Nanobody variants against a Nostocaceae DUF4258 domain-containing protein

Target sequence: MGNRKQQIHKLISAAINTRTFNFTAHAVTQSQHRCLVSEDIFYSVLKGSVLEEQQDLNRAPKFIVSGRTEFGMRLETVWAYNERNGWATLISLFSPDTNPWNKSHIRRR

Starting nanobody (VHH) sequence: QLQLVESGGGLVQAGGSMRLSCAASRNIDDDVVGWHRQAPGKQRELVAKIYDDRTFYADSVKGRFTISRDNTKNTVYLQMNSLKVEDTAVYYCAAYEASRYDAYWGQGTQVTVSS

A model of the two together, with the target as the first chain:
Amino acid sequence: MGNRKQQIHKLISAAINTRTFNFTAHAVTQSQHRCLVSEDIFYSVLKGSVLEEQQDLNRAPKFIVSGRTEFGMRLETVWAYNERNGWATLISLFSPDTNPWNKSHIRRR
Amino acid sequence: QLQLVESGGGLVQAGGSMRLSCAASRNIDDDVVGWHRQAPGKQRELVAKIYDDRTFYADSVKGRFTISRDNTKNTVYLQMNSLKVEDTAVYYCAAYEASRYDAYWGQGTQVTVSS
Repeated sequence: MGNRKQQIHKLISAAINTRTFNFTAHAVTQSQHRCLVSEDIFYSVLKGSVLEEQQDLNRAPKFIVSGRTEFGMRLETVWAYNERNGWATLISLFSPDTNPWNKSHIRRR
Repeated sequence: QLQLVESGGGLVQAGGSMRLSCAASRNIDDDVVGWHRQAPGKQRELVAKIYDDRTFYADSVKGRFTISRDNTKNTVYLQMNSLKVEDTAVYYCAAYEASRYDAYWGQGTQVTVSS
């Protein structure tokens, strides 16, 4: 039945729409530096897709979501998803070329 | 366009059990469905959610509450056991419909746990 990337994307999107999410202080700072409001980030996630899952030996896996803001800015957002309680956490966000979490960058046009 | 109707709430003694139901106006097999609650003076919090046989629980209810679904009835349940006074809240059903990028909320059902 649907692949894991699609399932995780649906779970993160549900968390956004039901307000079961939080942003790290680092992610807040990154968004402020880019003059992004949370709605810009949400749009990029809801209309985007999970590009990659990063396994972490000692921590929950991280998910890279690739998308665009409504005004066309490309973003890669890094999320943790808590499999025990269903909360999503925005860890950080990047331009696609500068995301250290993404081992394989595919630029979108 | 999706309607959710909660039922099953009411008054129950501490230590007791209660089952909430959330009936949907259409098939919700592909939706992320959850129960949230709001106690007086507090923010709404996630209690449990279910998607594709995966279940998630708040730490405060883990081991006491069970979320389940009956796909033939378009219904999601919350079985609440070992109820505590602090479980007193309005319980809301919510469903996320990915095809529309939208969440739908029921009107809520009151659960009151007396000691």

The site on this DUF4258 protein had three parts: a helical face from Gln7 to Thr18 with the loop residue Thr20 just beyond, a helical patch at Leu46 and Lys47, and a strand-loop-strand segment from Tyr81 to Trp87. In the starting model, binder Val32, Tyr51 and Tyr96 lay along the helical face, binder Tyr101 covered the patch, and binder Lys49 and Phe56 met the segment.

Numbering is sequential along each chain and follows no antibody scheme. All structures and binding effects here were computed, and it would take experiments to confirm them. The starting nanobody served as the first running best.

1. The predicted affinity of the Tyr101 to Leu mutant, set against the running best, came out far behind. In CDR3, the tyrosine had rested against target Leu46 and Lys47. The mutant could not be placed reliably on the target, so there were no new contacts to explain the drop. Tyr101 stayed.

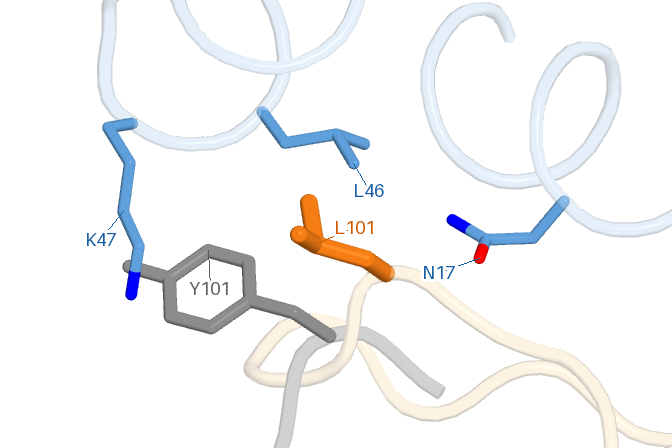
Tyr101 to Leu overlaid on the earlier pose, with the old side chain gray, the new one orange, and target Asn17, Leu46 and Lys47 blue. Only one of the repeated predictions is pictured each time, with dashes for its possible hydrogen bonds; the text counts only contacts that most of the models share.

2. Against the running best, Asp30 to Pro was predicted to leave the nanobody a much poorer binder. This CDR1 residue had hydrogen bonded to target Lys10 through its backbone. Proline restricts the backbone and lacks an amide hydrogen, so it may have disturbed that geometry, though no trustworthy pose was available to check. The edit was dropped.

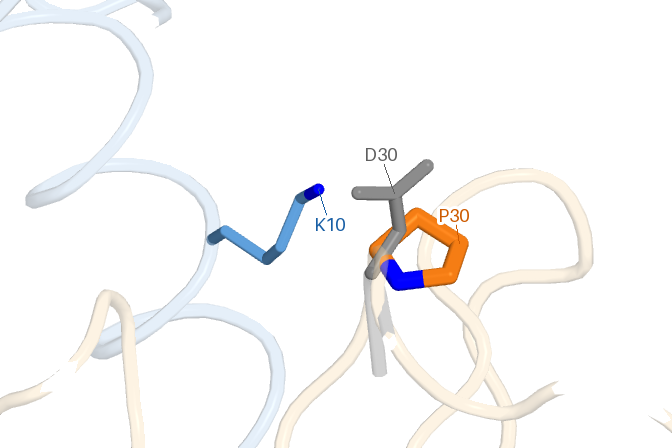
Asp30 to Pro overlaid on the earlier pose, beside target Lys10.

3. The sequence containing Asp52 to Ser and Tyr96 to Asn was predicted to bind the target far more loosely. Asp52 in CDR2 had hydrogen bonded to target Gln7, while Tyr96 in CDR3 had spread over target Lys10, Ser13, Ala14 and Asn17. Smaller polar side chains could have loosened either hold on the helix, but the mutant's placement was uncertain and the effects could not be separated. Neither edit was kept.

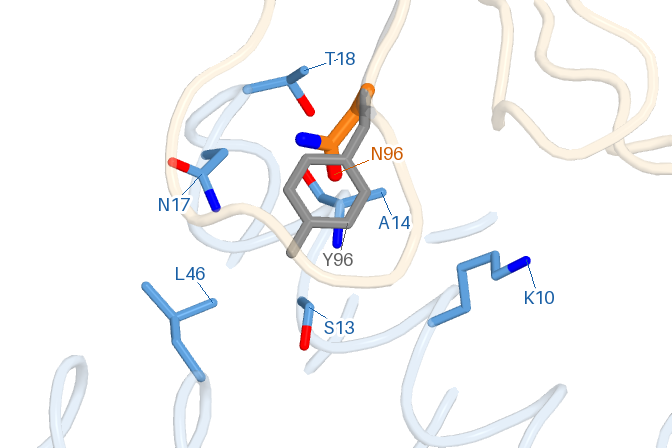
Tyr96 to Asn overlaid on the earlier pose, with target Lys10, Ser13, Ala14 and Asn17.

4. The mutant with Arg54 to Tyr and Ala98 to Asp performed far worse than the running best in the prediction. Arg54 in CDR2 had formed a salt bridge with target Glu83 while sitting near the positive charge of target Arg4. Ala98 in CDR3 had leaned on target Lys10. An aspartate beside a lysine can look attractive, but it also needs more room and is costly to bury. Without a dependable pose the cause stayed open, and both edits were discarded.

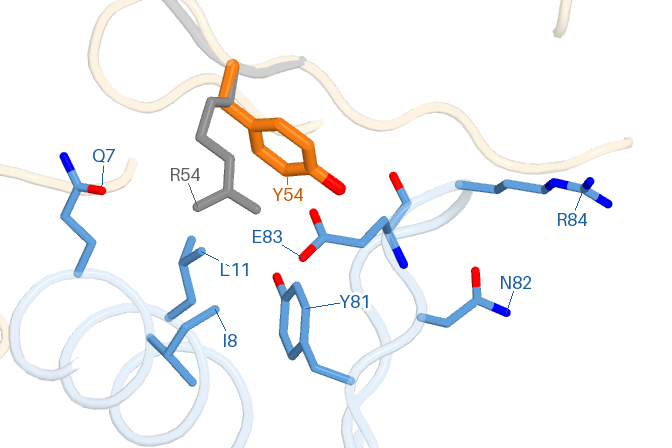
Arg54 to Tyr overlaid on the earlier pose, near target Gln7, Leu11, Tyr81 and Glu83.

5. Here Tyr51 to Leu was examined, and predicted binding was greatly enhanced by it. This CDR2 position touched target Gln7, Lys10 and Leu11 both before and after. Since the partners were unchanged, the gain presumably came from fit: a compact aliphatic side chain may have settled against Leu11 and the hydrocarbon part of Lys10 more easily than a bulky ring. This mutant became the running best.

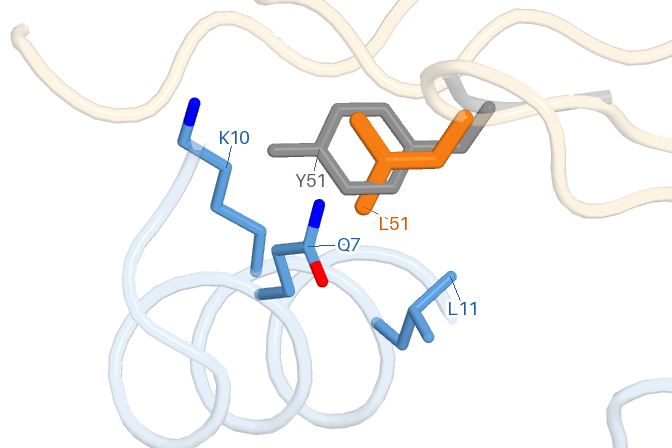
Tyr51 to Leu against target Gln7, Lys10 and Leu11.

6. Set against the running best, the Val32 to Phe mutant came out far behind in computed affinity. Val32 in CDR1 had nestled among target Lys10, Leu11 and Ala14. A phenyl ring was probably too large for a spot so close to the helix, although the mutant gave no reliable complex in which to see a clash. Valine was retained.

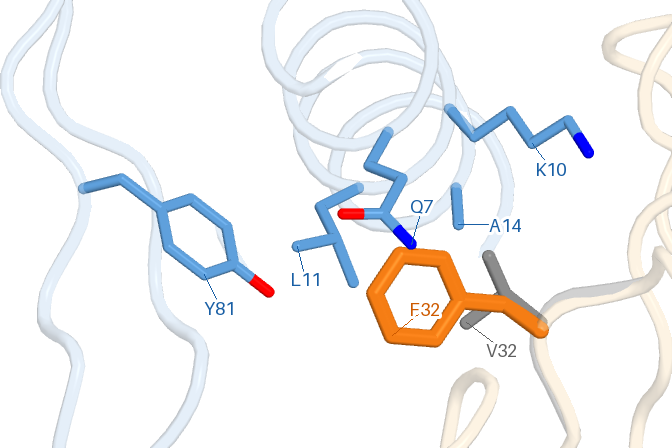
Val32 to Phe overlaid on the earlier pose, facing target Lys10, Leu11 and Ala14.

7. Arg54 to Met was predicted to make the nanobody a better binder than the running best. In the Leu51 model, the arginine still sat near target Arg4 but no longer formed its salt bridge to target Glu83. Methionine removed the like-charge pairing and lay against target Gln7 and Leu11. Less repulsion and more nonpolar contact plausibly both helped, and Met54 was carried forward with Leu51.

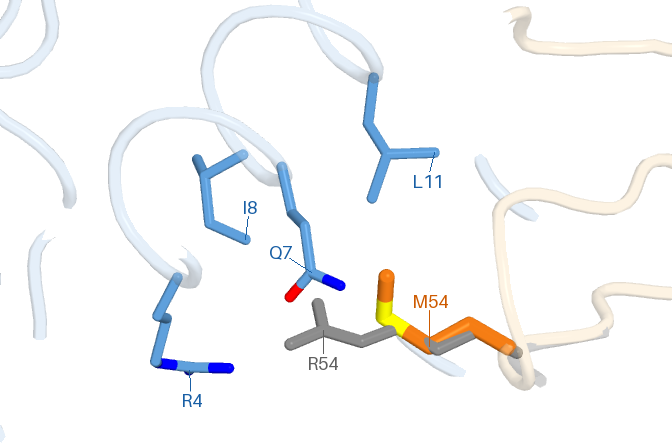
Arg54 to Met with target Arg4, Gln7, Ile8 and Leu11.

8. The sequence containing Lys49 to Val bound the target with about the same modelled tightness. The CDR2 lysine had hydrogen bonded to target Tyr81 and the backbone of target Gly86, whereas valine only grazed target Leu11 and Tyr81. Nearby, binder Leu46 gained contact with target Gly86, and binder Phe56 lost target Asn85. The hydrogen bonds may have done little more than repay the cost of taking a charge out of water. Lys49 stayed.

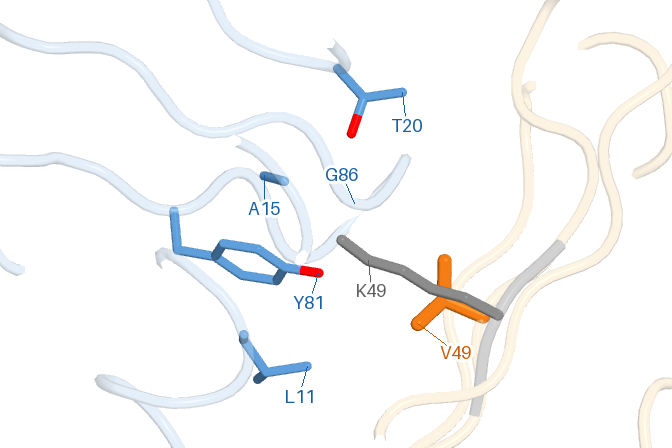
Lys49 to Val near target Leu11, Tyr81 and Gly86.

9. The mutant with Tyr96 to Phe and Asp102 to Glu was predicted to perform on par with the running best. Phenylalanine kept the ring's contacts with target Ser13, Ala14 and Asn17, suggesting that the hydroxyl mattered little. Either acid at CDR3 position 102 merely brushed target Asn17. Binder Ala103 gained a backbone hydrogen bond to that asparagine, while binder Asp59 lost a salt bridge with target Arg84. Neither edit was adopted.

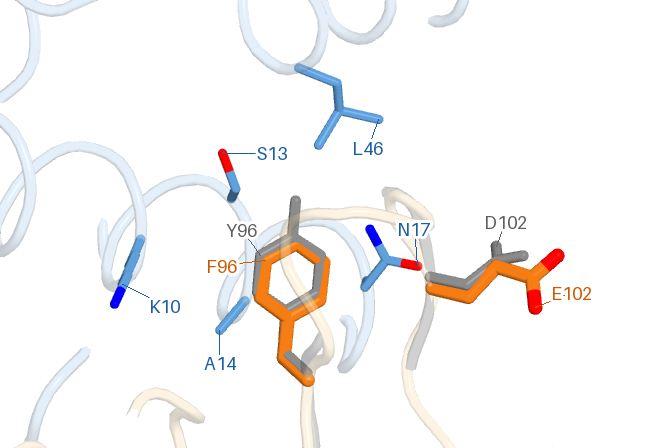
Tyr96 to Phe and Asp102 to Glu, with target Ser13, Ala14 and Asn17.

10. Here Tyr101 to Leu and Asp102 to Gln were examined together, and computed binding was enhanced. Leucine covered target Leu46 and Lys47 as tyrosine had, and glutamine stayed at the fringe of target Asn17. The same leucine had fared very badly alone in mutant 1, and the contacts did not explain the reversal. Removing the neighboring charge could have mattered, as could the Leu51 and Met54 background, so neither edit earned sole credit. Both joined the running best.

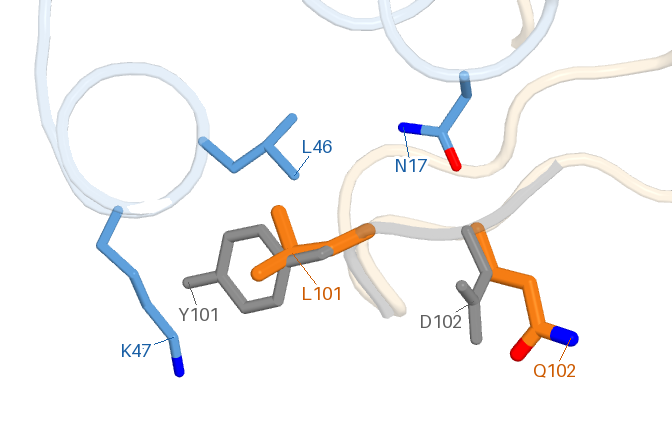
Tyr101 to Leu and Asp102 to Gln beside target Asn17, Leu46 and Lys47.

11. The predicted affinity of the mutant with Val32 to Phe and Leu51 to Gln came out far behind the running best. Both original side chains had pressed on target Lys10 and Leu11, and no credible pose emerged once they were replaced. Phe32 had already been very damaging alone, so this result could not show whether a polar residue at position 51 added to the harm. Both edits were rejected.

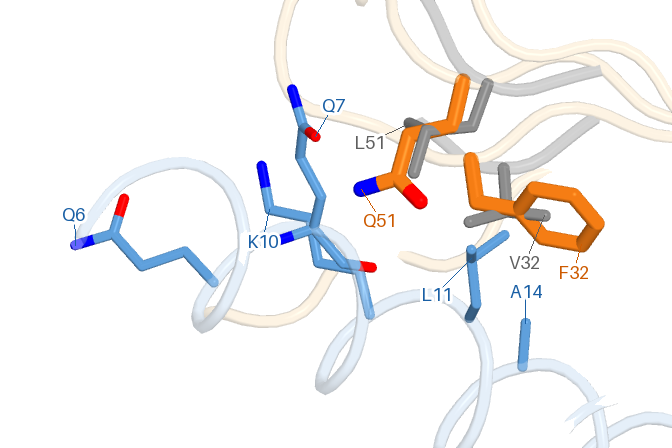
Val32 to Phe and Leu51 to Gln, with target Gln7, Lys10, Leu11 and Ala14.

12. Against the running best, Phe56 to Ile was predicted to give a much poorer binder. The CDR2 ring had bridged target Leu11 on the helix to target Tyr81 and Glu83 through Gly86. Isoleucine reached only Tyr81, Glu83 and Asn85. Binder Tyr57 also lost its backbone hydrogen bond with target Arg84, and binder Leu46 and Met54 let go of target Thr20 and Gln7, respectively. Binder Lys62 gained a hydrogen bond to the Arg84 backbone, but this brought like charges together. Phe56 was kept.

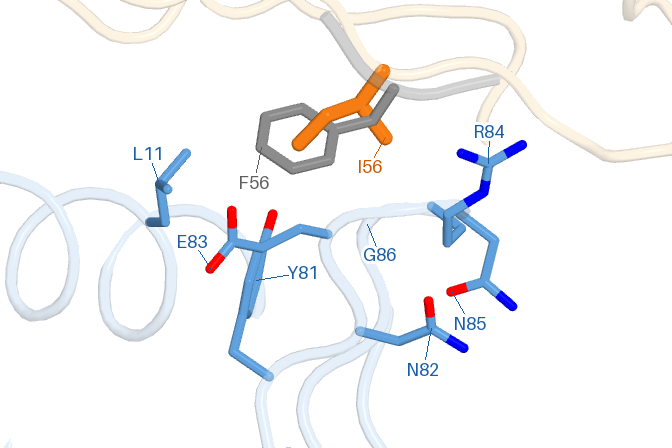
Phe56 to Ile with target Leu11 and Tyr81 through Gly86.

13. The sequence containing Leu101 to Lys and Gln102 to Pro bound far more loosely in the prediction. Lys101 made a backbone hydrogen bond to target Asn17 but gave up the patch at target Leu46 and Lys47, while proline hardly met Asn17. Binder Arg100 also ended up near the like charge of target Lys47. Added positive charge, a stiffer CDR3 or both may have been responsible, and the pair was dropped.

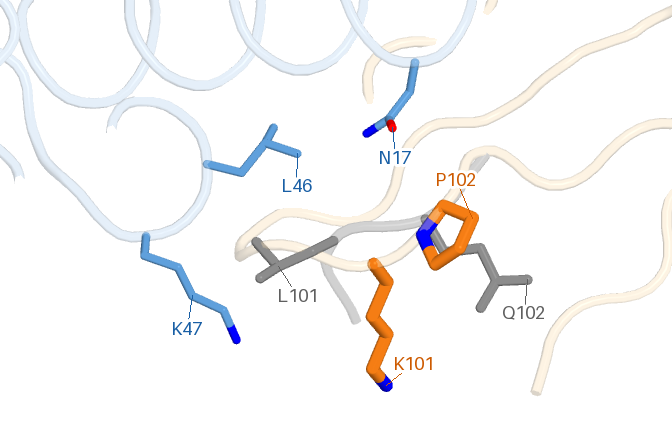
Leu101 to Lys and Gln102 to Pro near target Asn17, Leu46 and Lys47.

14. Against the target, the Phe56 to Tyr mutant was computed to perform on par with the running best. Tyrosine preserved the whole spread of contacts, from target Leu11 to Tyr81 and Glu83 through Gly86. The ring appeared to do the work, with the hydroxyl tolerated but adding no evident benefit. The running best did not change.

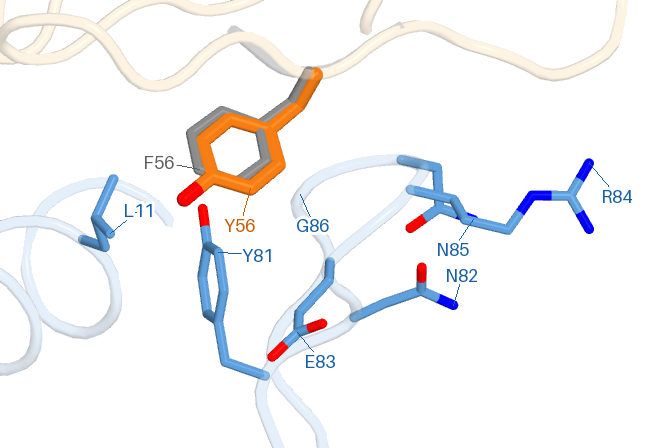
Phe56 to Tyr beside target Leu11 and Tyr81 through Gly86.

15. Here Phe56 to Leu was examined, and predicted binding was sharply diminished. Leucine held on to target Tyr81, Glu83 and Arg84 but lost Leu11, Asn85 and Gly86. Binder Leu46 replaced binder Lys49 in packing against target Gly86, and binder Met54 lost target Gln7. Read alongside isoleucine and tyrosine, this suggested that hydrophobicity was not enough and that spanning the gap took a broad, flat ring. Phenylalanine stayed.

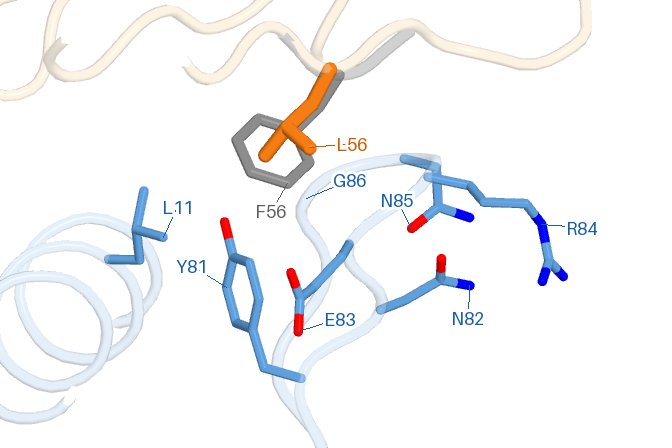
Phe56 to Leu facing target Leu11 and Tyr81 through Gly86.

16. The modelled affinity of the Tyr96 to Trp mutant came out about even with the running best. Tryptophan still lay over target Ser13, Ala14 and Asn17 and added a hydrogen bond to Ser13. However, binder framework residue Trp105 lost contact with target Thr18, and binder Lys62 approached the like charge of target Arg84. These changes may have cancelled out, and the edit was not carried forward.

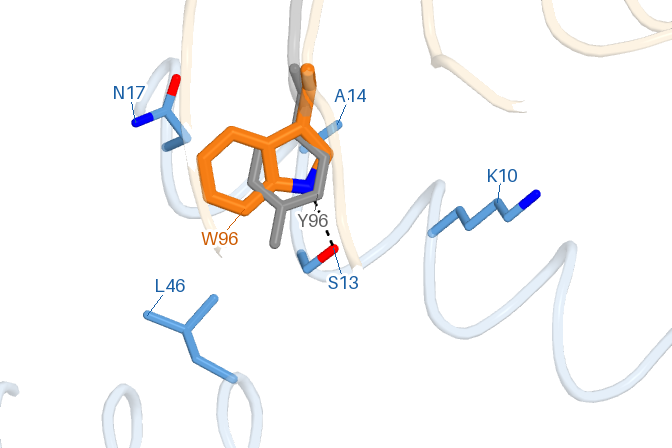
Tyr96 to Trp with target Lys10, Ser13, Ala14 and Asn17.

17. Against the running best, Thr55 to Leu was predicted to leave binding essentially unchanged. Both side chains at this CDR2 position made only glancing contact with target Glu83, so the extra nonpolar surface probably had nothing to cover. Thr55 remained.

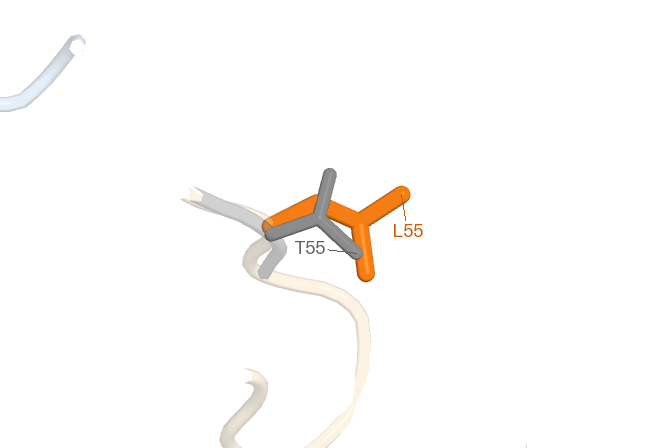
Thr55 to Leu, with no target residue close enough to be drawn.

The best design overall was mutant 10, which carried Tyr51 to Leu, Arg54 to Met, Tyr101 to Leu and Asp102 to Gln. It was predicted to bind far better than the start, and its interface was modelled with confidence.

Final sequence: QLQLVESGGGLVQAGGSMRLSCAASRNIDDDVVGWHRQAPGKQRELVAKILDDMTFYADSVKGRFTISRDNTKNTVYLQMNSLKVEDTAVYYCAAYEASRLQAYWGQGTQVTVSS

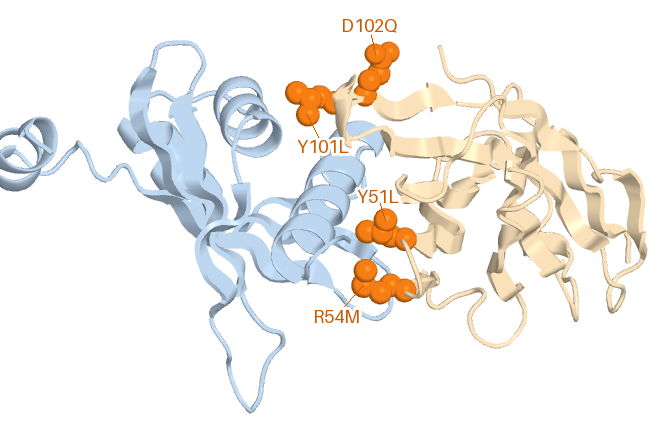
The whole final complex, with the target pale blue, the binder pale orange and the side chains that differ from the start as orange spheres.

Around target Gln7, Lys10 and Leu11, the predictions favored nonaromatic, nonpolar binder side chains: a small valine at 32, leucine at 51, and methionine at 54 in place of a positive charge near target Arg4. They favored an aromatic ring at binder position 56, either Phe or Tyr, to link the helix to the Tyr81 segment. At position 96, Tyr, Phe and Trp all appeared to cover target Ser13, Ala14 and Asn17 about equally well. For the patch at target Leu46 and Lys47, binder Leu101 was favored only in the company of Gln102, Leu51 and Met54. Binder positions 49 and 55 tolerated the replacements tried.

The edits to avoid, going by the predictions, were a bulky ring at binder position 32, proline at 30 and an aliphatic side chain at 56. Ser52 with Asn96, Tyr54 with Asp98, and Lys101 with Pro102 were also strongly disfavored, though each was tested only as a pair.